# Fitting a nanobody to an acidic patch on a TetR regulator

How does a binder grip a surface that is well suited to water? The target here is a TetR/AcrR family transcriptional regulator C-terminal domain-containing protein from Vibrio, and the site mixes glutamates, aspartates and glutamines with a few nonpolar side chains. Covering polar groups costs them their hydration, which a binder has to repay with well-placed contacts.

Every structure and every effect on binding described here is predicted by computer, not measured.

Target sequence: MALIYNPSISVEQQLADYLLQKLDFLYHDFGMPLAKMVIGEFIRAPELSEKYLHQLQNHDDKLEQWFADAIEDRKLKMQDPAQMSSMLMCLLNGNFMWPQLVANQEIPSRERRKQIIADIVQLFLDGYRCH

Starting nanobody: QVQLVESGGGLVQPGRSLRLSCAASGYTSDFKWRAWYRQAPGKQRELVASIWKKNTGNYADSVKGRFTISRDNGKNTVYLQMNSLKPEDTAVYYCNVRSGDYWGQGTQVTVSS

Computed backbone of the complex, before any changes:
């Protein structure tokens, strides 16, 4: 998954497209059974999470850099990009990962994903967008 | 454990310049975000400038064009060059290396008119 800031496209569209790609990878390329195993390993052996955080942070680092670029372009408020990434990922995971992992809910339809992601992006940007 | 030490504050006349420094010690080589905040008496602390990695920096409207943030990763130090100082710039200036987590003790800047 690539995420490179494009000043010619709205931040709303770029975030929505990225979140949809991220869910498509989770649900259809990586898969929820493997996600359960990986998260279970981190829960059982917390020292593994320290060893693998650098590898996992490459993905988060792209979103953080995207936020830094959007702030420099004055589309988003000046704030720590790491905090912004954490807030956005909490919204995504609360809707699309945790119910499937711990409550055995089915993967939502592609249309439902688009609806929820639009709401997530709107909520997030109401808090972080510049005038 | 991270420790931050601000320096370079002082009393100056309006229109003069000061250069603040914030030296970080401890494990800090991976901190991407560096920022300067200020707090005037009776006012809320405000974000003045921030820099991400090697980007050009971001600024509050009140200081844009007058202040410049920069960093020297080799010295693990962030700077705030403050030009054309005004009495309203009078405040304690704090550096920060991770939102909400690590703060220095502050350095006083007073611009007397």
């Amino acid at each position: 998954m690539a995420l490179i800031y494009n000043p010619s496209i709205s931040v709303e569209q770029q975030l929505a497209d990225y979140l949809l790609q991220k869910l498509d990878f989770l649900y259809h390329d990586f898969g929820m059974p493997l996600a359960k195993m990986v998260i279970g390993e981190f829960i059982r052996a917390p020292e593994l999470s320290e060893k693998y955080l650098h590898q996992l942070q490459n993905h988060d680092d792209k979103l953080e850099q995207w936020f830094a670029d959007a702030i420099e372009d004055r589309k988003l408020k000046m704030q720590d990009p790491a905090q912004m990434s954490s807030m956005l990922m909490c919204l995504l995971n609360g809707n699309f990962m945790w119910p499937q992992l711990v409550a055995n809910q089915e993967i939502p339809s592609r249309e439902r994903r688009k609806q929820i992601i639009a709401d997530i992006v709107q909520l997030f940007l109401d808090g972080y967008r510049c005038h | 454990q991270v420790q931050l030490v601000e320096s370079g504050g002082g009393l100056v006349q309006p229109g003069r310049s000061l250069r603040l420094s914030c030296a970080a010690s401890g494990y800090t080589s991976d901190f991407k975000w560096r920022a300067w905040y200020r707090q005037a008496p009776g006012k809320q602390r405000e974000l003045v400038a921030s820099i991400w990695k090697k980007n050009t920096g971001n600024y509050a409207d009140s200081v844009k064009g007058r202040f410049t943030i920069s960093r020297d990763n080799g010295k693990n130090t962030v700077y705030l060059q403050m030009n054309s100082l005004k009495p309203e710039d009078t405040a304690v200036y704090y550096c920060n290396v991770r939102s909400g987590d690590y703060w220095g003790q502050g350095t006083q800047v007073t611009v007397s008119s």

Residues are numbered sequentially along each chain, without an antibody numbering scheme. In each step, a script makes replacements in the parent, the best design so far.

## CDR2 and the helix it faces

At the start, the binder's CDR2 loop lies against the target helix carrying Glu64, Gln65, Ala68 and Glu72, and reaches target Met78. CDR1 contributes Lys32 and Trp33, while CDR3 meets target Asp80.

Step 1 changes the binder's Trp52 to Tyr, Asn55 to Lys and Asn58 to Ala. The variant scores below the parent. Tyr52 preserves the packing against target Glu64, Ala68 and Pro81, but hydrogen-bonds to Glu64 instead of Gln65. Lys55 trades a hydrogen bond with target Glu72 for a salt bridge with Asp69, and Ala58 still touches target Met78. Even with another salt bridge, from binder Asp61 to target Arg74, the combination does not pay.

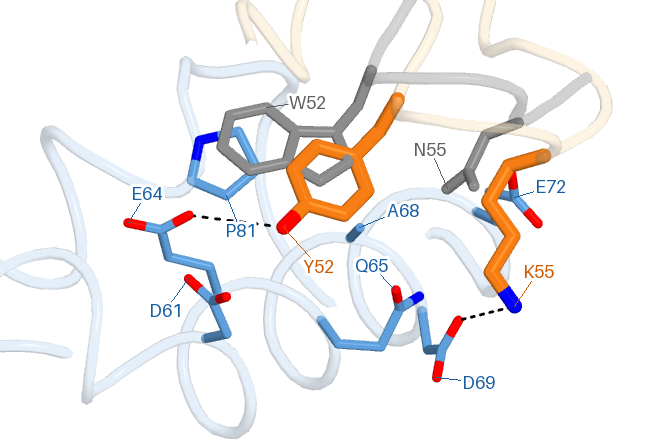
Trp52 to Tyr and Asn55 to Lys near target Glu64, Gln65, Asp69 and Glu72, with old side chains gray, new ones orange and target residues blue. These views use one predicted model apiece and draw its polar contacts as dashes; only those that persist from model to model count as bonds in the text.

Step 2 takes the binder's Tyr59 to Lys and Arg98 to Ala. By the model, the result is far less likely to bind. Tyr59 only grazes target Met78 in the parent, as Arg98 does target Asp80, yet the variant cannot be placed reliably. Such light contacts do not explain the drop.

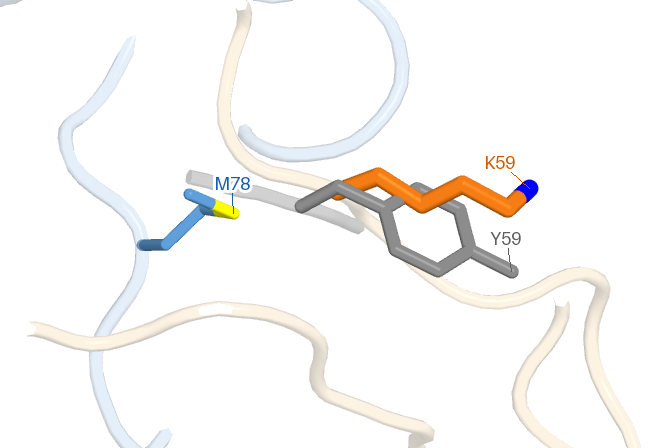
Tyr59 to Lys beside target Met78.

Step 3, again from the starting nanobody, changes Trp52 to Tyr and Asn58 to Ala. This is a better predicted binder and becomes the parent. Tyr52 hydrogen-bonds to target Glu64 and rests against Glu64, Gln65, Ala68 and Pro81. A ring with a polar tip plausibly suits this mixed surface, as alanine's methyl group suits target Met78, though neither replacement is tested alone. Binder Ser50 loses its contact with that methionine, while binder Asn55 and Thr56 gain hydrogen bonds to the helix.

This design differs from that of step 1 only at binder position 55, so in this setting the model prefers Asn to Lys there.

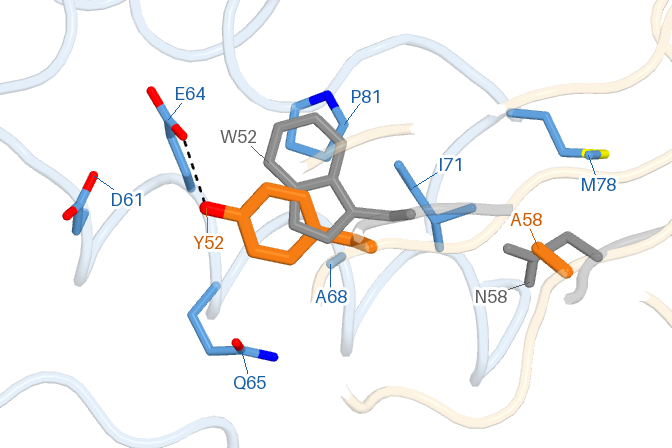
Trp52 to Tyr and Asn58 to Ala among target Glu64, Gln65, Ala68, Met78 and Pro81.

## Around target Asp69 and Glu72

Step 4 changes the binder's Asn55 to Lys, Thr56 to Asn and Arg98 to Asn, which is predicted to diminish binding. The parent's Asn55 hydrogen-bonds to target Gln65, Asp69 and Glu72; lysine exchanges that network for packing and a salt bridge to Asp69. Asn56 still bonds to target Glu72, but the backbone hydrogen bonds at binder positions 56 and 57 disappear. Position 98 stays peripheral. The charge pair may be too little compensation for a looser loop.

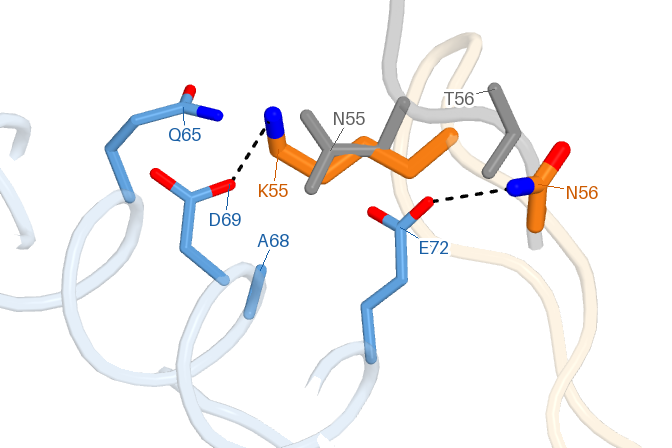
Asn55 to Lys and Thr56 to Asn facing target Gln65, Ala68, Asp69 and Glu72.

Step 5 pairs Asn55 to Arg with Ser99 to Trp, and the binder scores far below its parent. The original residues both make hydrogen bonds, Ser99 with target Gln79 and Gln83. Bulkier side chains may not fit these spots, but the model offers no trustworthy arrangement to inspect.

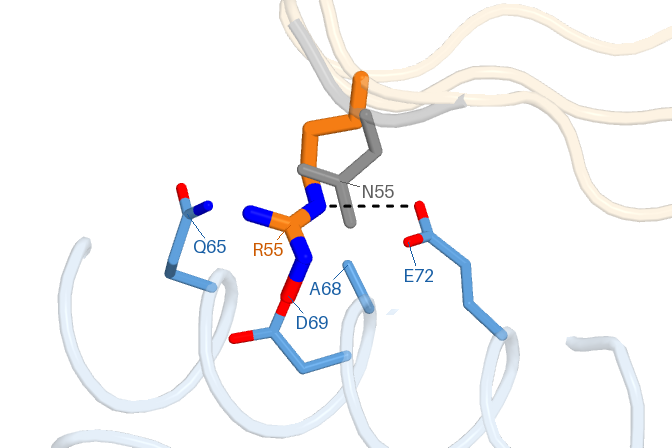
Asn55 to Arg near target Gln65, Asp69 and Glu72.

## CDR1, CDR2 and the helix carboxylates

In step 6, the binder's Lys32 goes to Asp and Asn55 to Tyr. A much poorer predicted binder results, with an uncertain position on the target. Lys32 forms salt bridges with target Asp61 and Glu64, so aspartate would probably turn attraction into repulsion. Tyrosine may also disrupt Asn55's hydrogen bonds, and the effects cannot be separated.

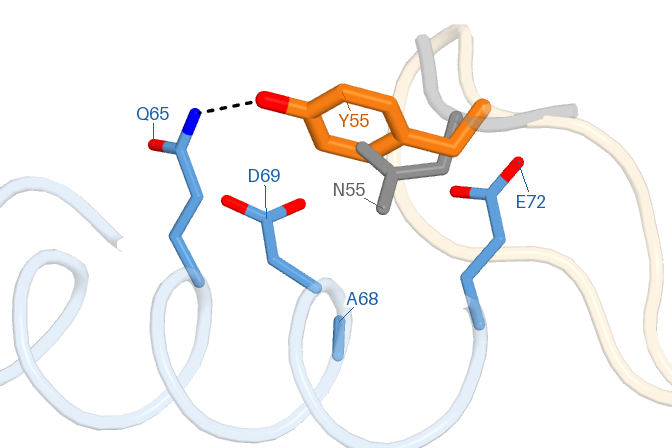
Asn55 to Tyr alongside target Gln65, Ala68, Asp69 and Glu72.

Step 7 combines Lys32 to Ile, Lys53 to Glu and Gly57 to Asp in the binder. Predicted binding falls sharply, and no convincing complex emerges. Isoleucine cannot make Lys32's salt bridges. In the parent, Lys53 brushes target Asp61 and Gln65, and the Gly57 backbone bonds to target Glu72, so the new acids would likely sit near like charges.

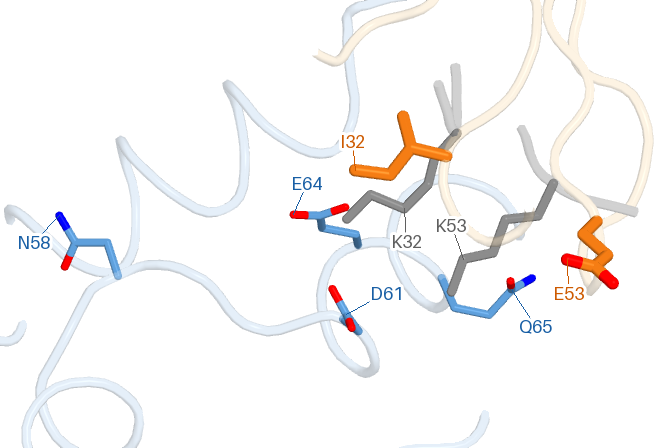
Lys32 to Ile and Lys53 to Glu near target Asp61, Glu64 and Gln65.

## From target Ala68 to Pro81

Step 8 changes the binder's Tyr52 to Arg and Ser99 to Arg, making it far less likely to bind, by the model. Positive charge might seem a natural match for this site. However, arginine may reproduce neither the tyrosine ring's fit against target Ala68 and Pro81 nor serine's close approach to target Asp80. The new contacts are too uncertain to read.

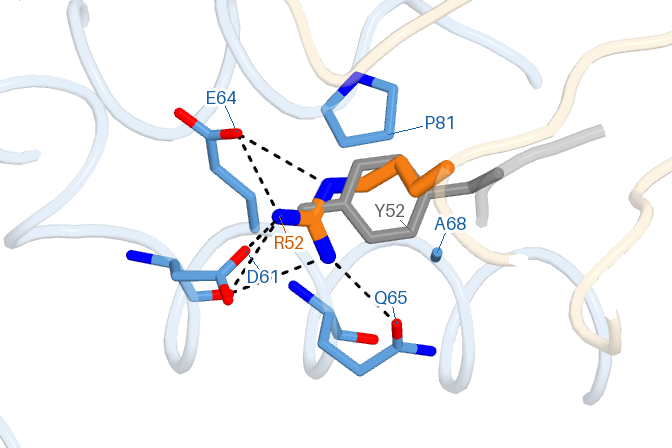
Tyr52 to Arg among target Glu64, Gln65, Ala68 and Pro81.

Step 9 takes the binder's Thr56 to Leu and Arg98 to Leu. It scores well below the parent, without a dependable docked structure. Leucine lacks the hydroxyl that Thr56 offers target Glu72, which is one possible cause. Arg98 hardly contacts the target, but an indirect contribution remains possible.

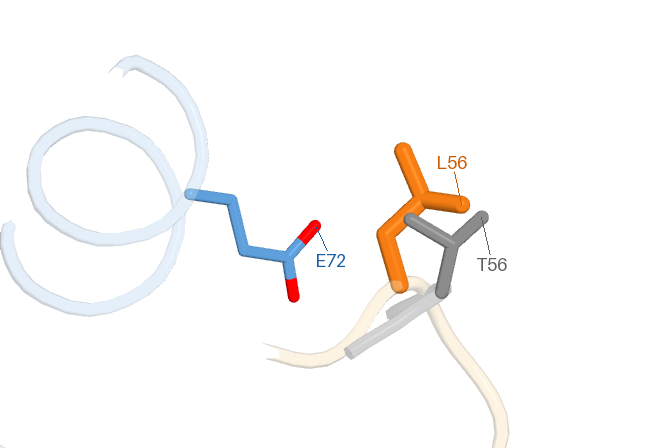
Thr56 to Leu beside target Glu72, with the variant laid onto the parent's pose.

Step 10 changes Tyr52 to Thr, Thr56 to Leu and Gly57 to Tyr, all in CDR2. Together they are predicted to diminish binding greatly. The loop gives up the ring that lies against target Ala68 and Pro81 and a hydroxyl facing target Glu72, while adding bulk where its backbone meets that glutamate. Any of these could explain why the model finds no clear placement.

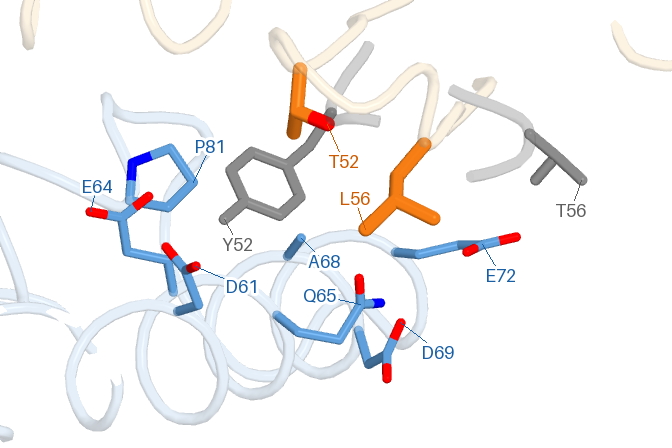
Tyr52 to Thr and Thr56 to Leu opposite target Glu64, Ala68, Glu72 and Pro81.

With Ala58 to Lys and Ser99 to Asp, step 11 gives a far poorer predicted binder. Its geometry is unresolved, but the parent suggests possible reasons: a long charged chain replaces the methyl against target Met78, and a carboxylate arrives next to target Asp80.

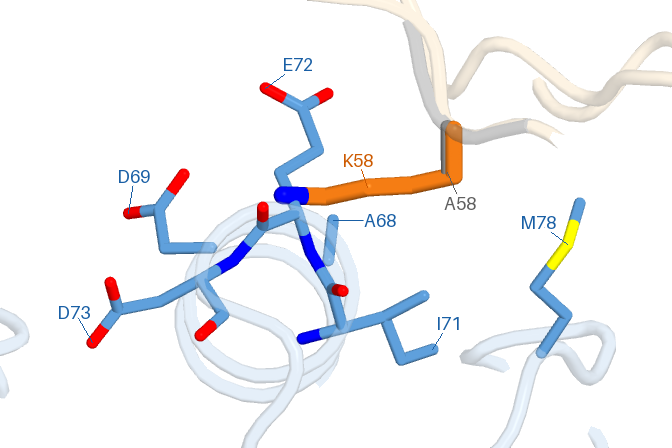
Ala58 to Lys near target Ile71, Glu72 and Met78, with the variant superimposed on the parent's pose.

## Where CDR1 and CDR2 share the surface

Step 12 changes the binder's Lys32 to Arg, Asn55 to Ser and Ala58 to Ser. The design scores far below the parent. Arg32 maintains the salt bridges to target Asp61 and Glu64, and Ser58 still meets target Met78. Ser55, however, only skims target Glu72; Asn55's hydrogen bonds are gone, as is the backbone bond from binder Gly57. These modest-looking replacements seem to loosen CDR2's hold on the helix.

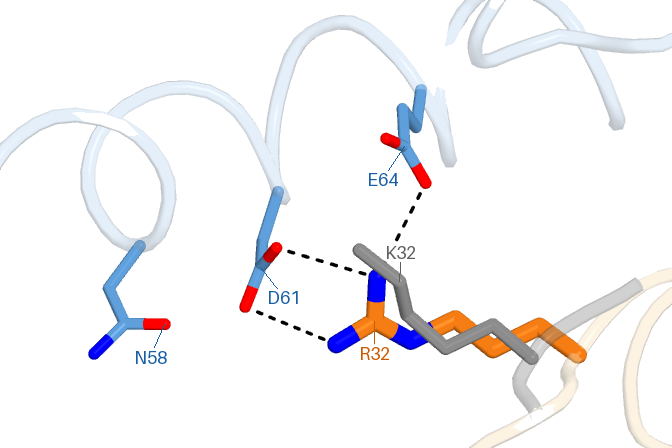
Lys32 to Arg beside target Asp61 and Glu64.

Step 13 takes the binder's Trp33 to His and Tyr52 to Arg. The model rates binding as much less likely and settles on no reliable orientation. In the parent, Trp33 covers target Gln79, Asp80 and Pro81, and Tyr52 touches the same proline. Shrinking one ring and removing the other probably weakens this packing.

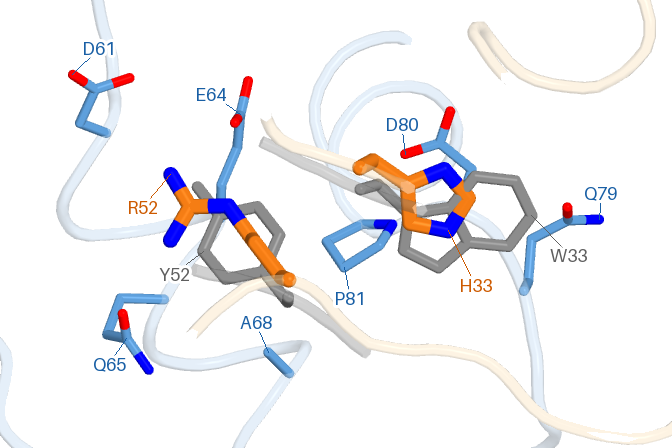
Trp33 to His and Tyr52 to Arg around target Glu64, Gln79, Asp80 and Pro81, with the variant overlaid on the parent's pose.

## The CDR2 backbone and its neighbors

Step 14 changes the binder's Ser29 to Phe, Gly57 to Thr and Arg98 to Asp. The set is predicted to boost binding and is carried forward as the parent. Phe29, like serine, has no consistent target contact, and Asp98 stays at the fringe of target Asp80. Thr57 retains the backbone hydrogen bond to target Glu72.

The visible change is next door: binder Thr56 now hydrogen-bonds to target Gln65 and nestles against Ala68 and Glu72, while binder Asn55 loses its hydrogen bonds to the helix. Replacing a flexible glycine may reseat the loop, but no single replacement can be credited. Evidently the Asn55 network is not indispensable.

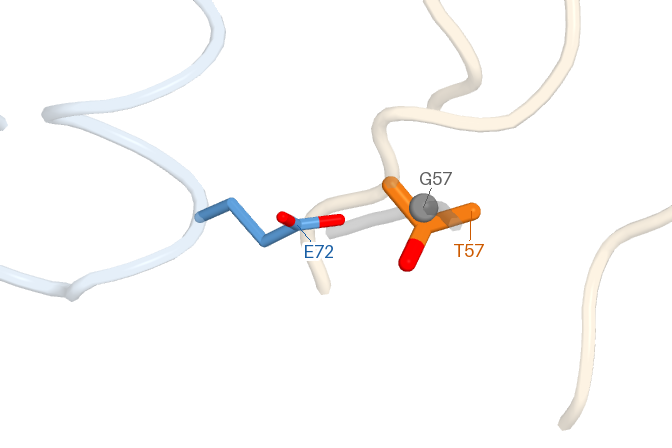
Gly57 to Thr next to target Glu72.

Step 15 changes the binder's Tyr52 to Phe and Thr56 to Gln, yielding a much poorer predicted binder. Phe52 packs against the same residues but cannot hydrogen-bond to target Glu64. Gln56 bonds to target Gln65, Asp69 and Glu72, and binder Lys53 and Ser99 gain contacts too, yet Thr57 loses its backbone bond to target Glu72. The lost bonds may matter more than the added contacts.

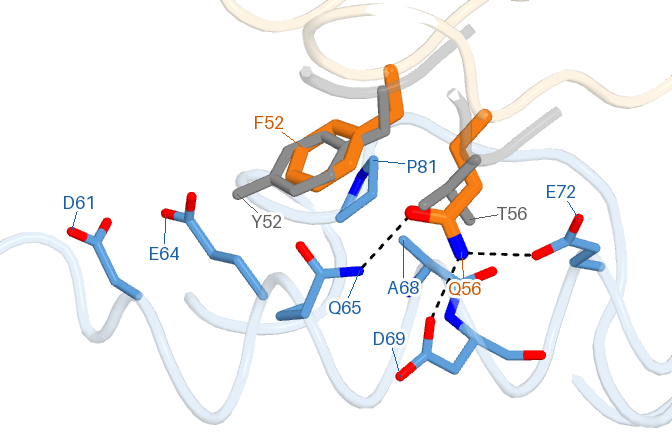
Tyr52 to Phe and Thr56 to Gln facing target Glu64, Gln65, Asp69 and Glu72.

## The interface as a whole

The best design is that of step 14, carrying Ser29 to Phe, Trp52 to Tyr, Gly57 to Thr, Asn58 to Ala and Arg98 to Asp. It scores far above the start, with moderate confidence in its modelled interface.

Its sequence: QVQLVESGGGLVQPGRSLRLSCAASGYTFDFKWRAWYRQAPGKQRELVASIYKKNTTAYADSVKGRFTISRDNGKNTVYLQMNSLKPEDTAVYYCNVDSGDYWGQGTQVTVSS

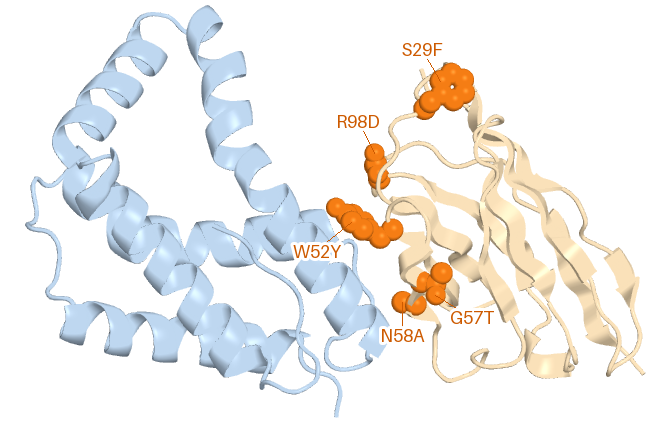
The final complex, with the target pale blue, the binder pale orange and side chains that differ from the start as orange spheres.

Against this target, the predictions favor a positive side chain at binder position 32, facing target Asp61 and Glu64, and aromatic rings at binder positions 33 and 52 around target Pro81, with the Tyr52 hydroxyl reaching target Glu64. They favor compact polar residues at binder positions 55 to 57, with a backbone hydrogen bond to target Glu72. The binder's nonpolar Leu47 and small Ala58 cover target Met78, its small Ser99 fits against target Asp80, and its framework Asp61 pairs with target Arg74.

The cautions rest mostly on combined replacements. The predictions disfavor acids facing the helix carboxylates, loss of the aromatic rings, and long or bulky side chains at binder positions 55, 56, 58 and 99. Acidic as the site is, they favor a close fit over simply adding lysine or arginine.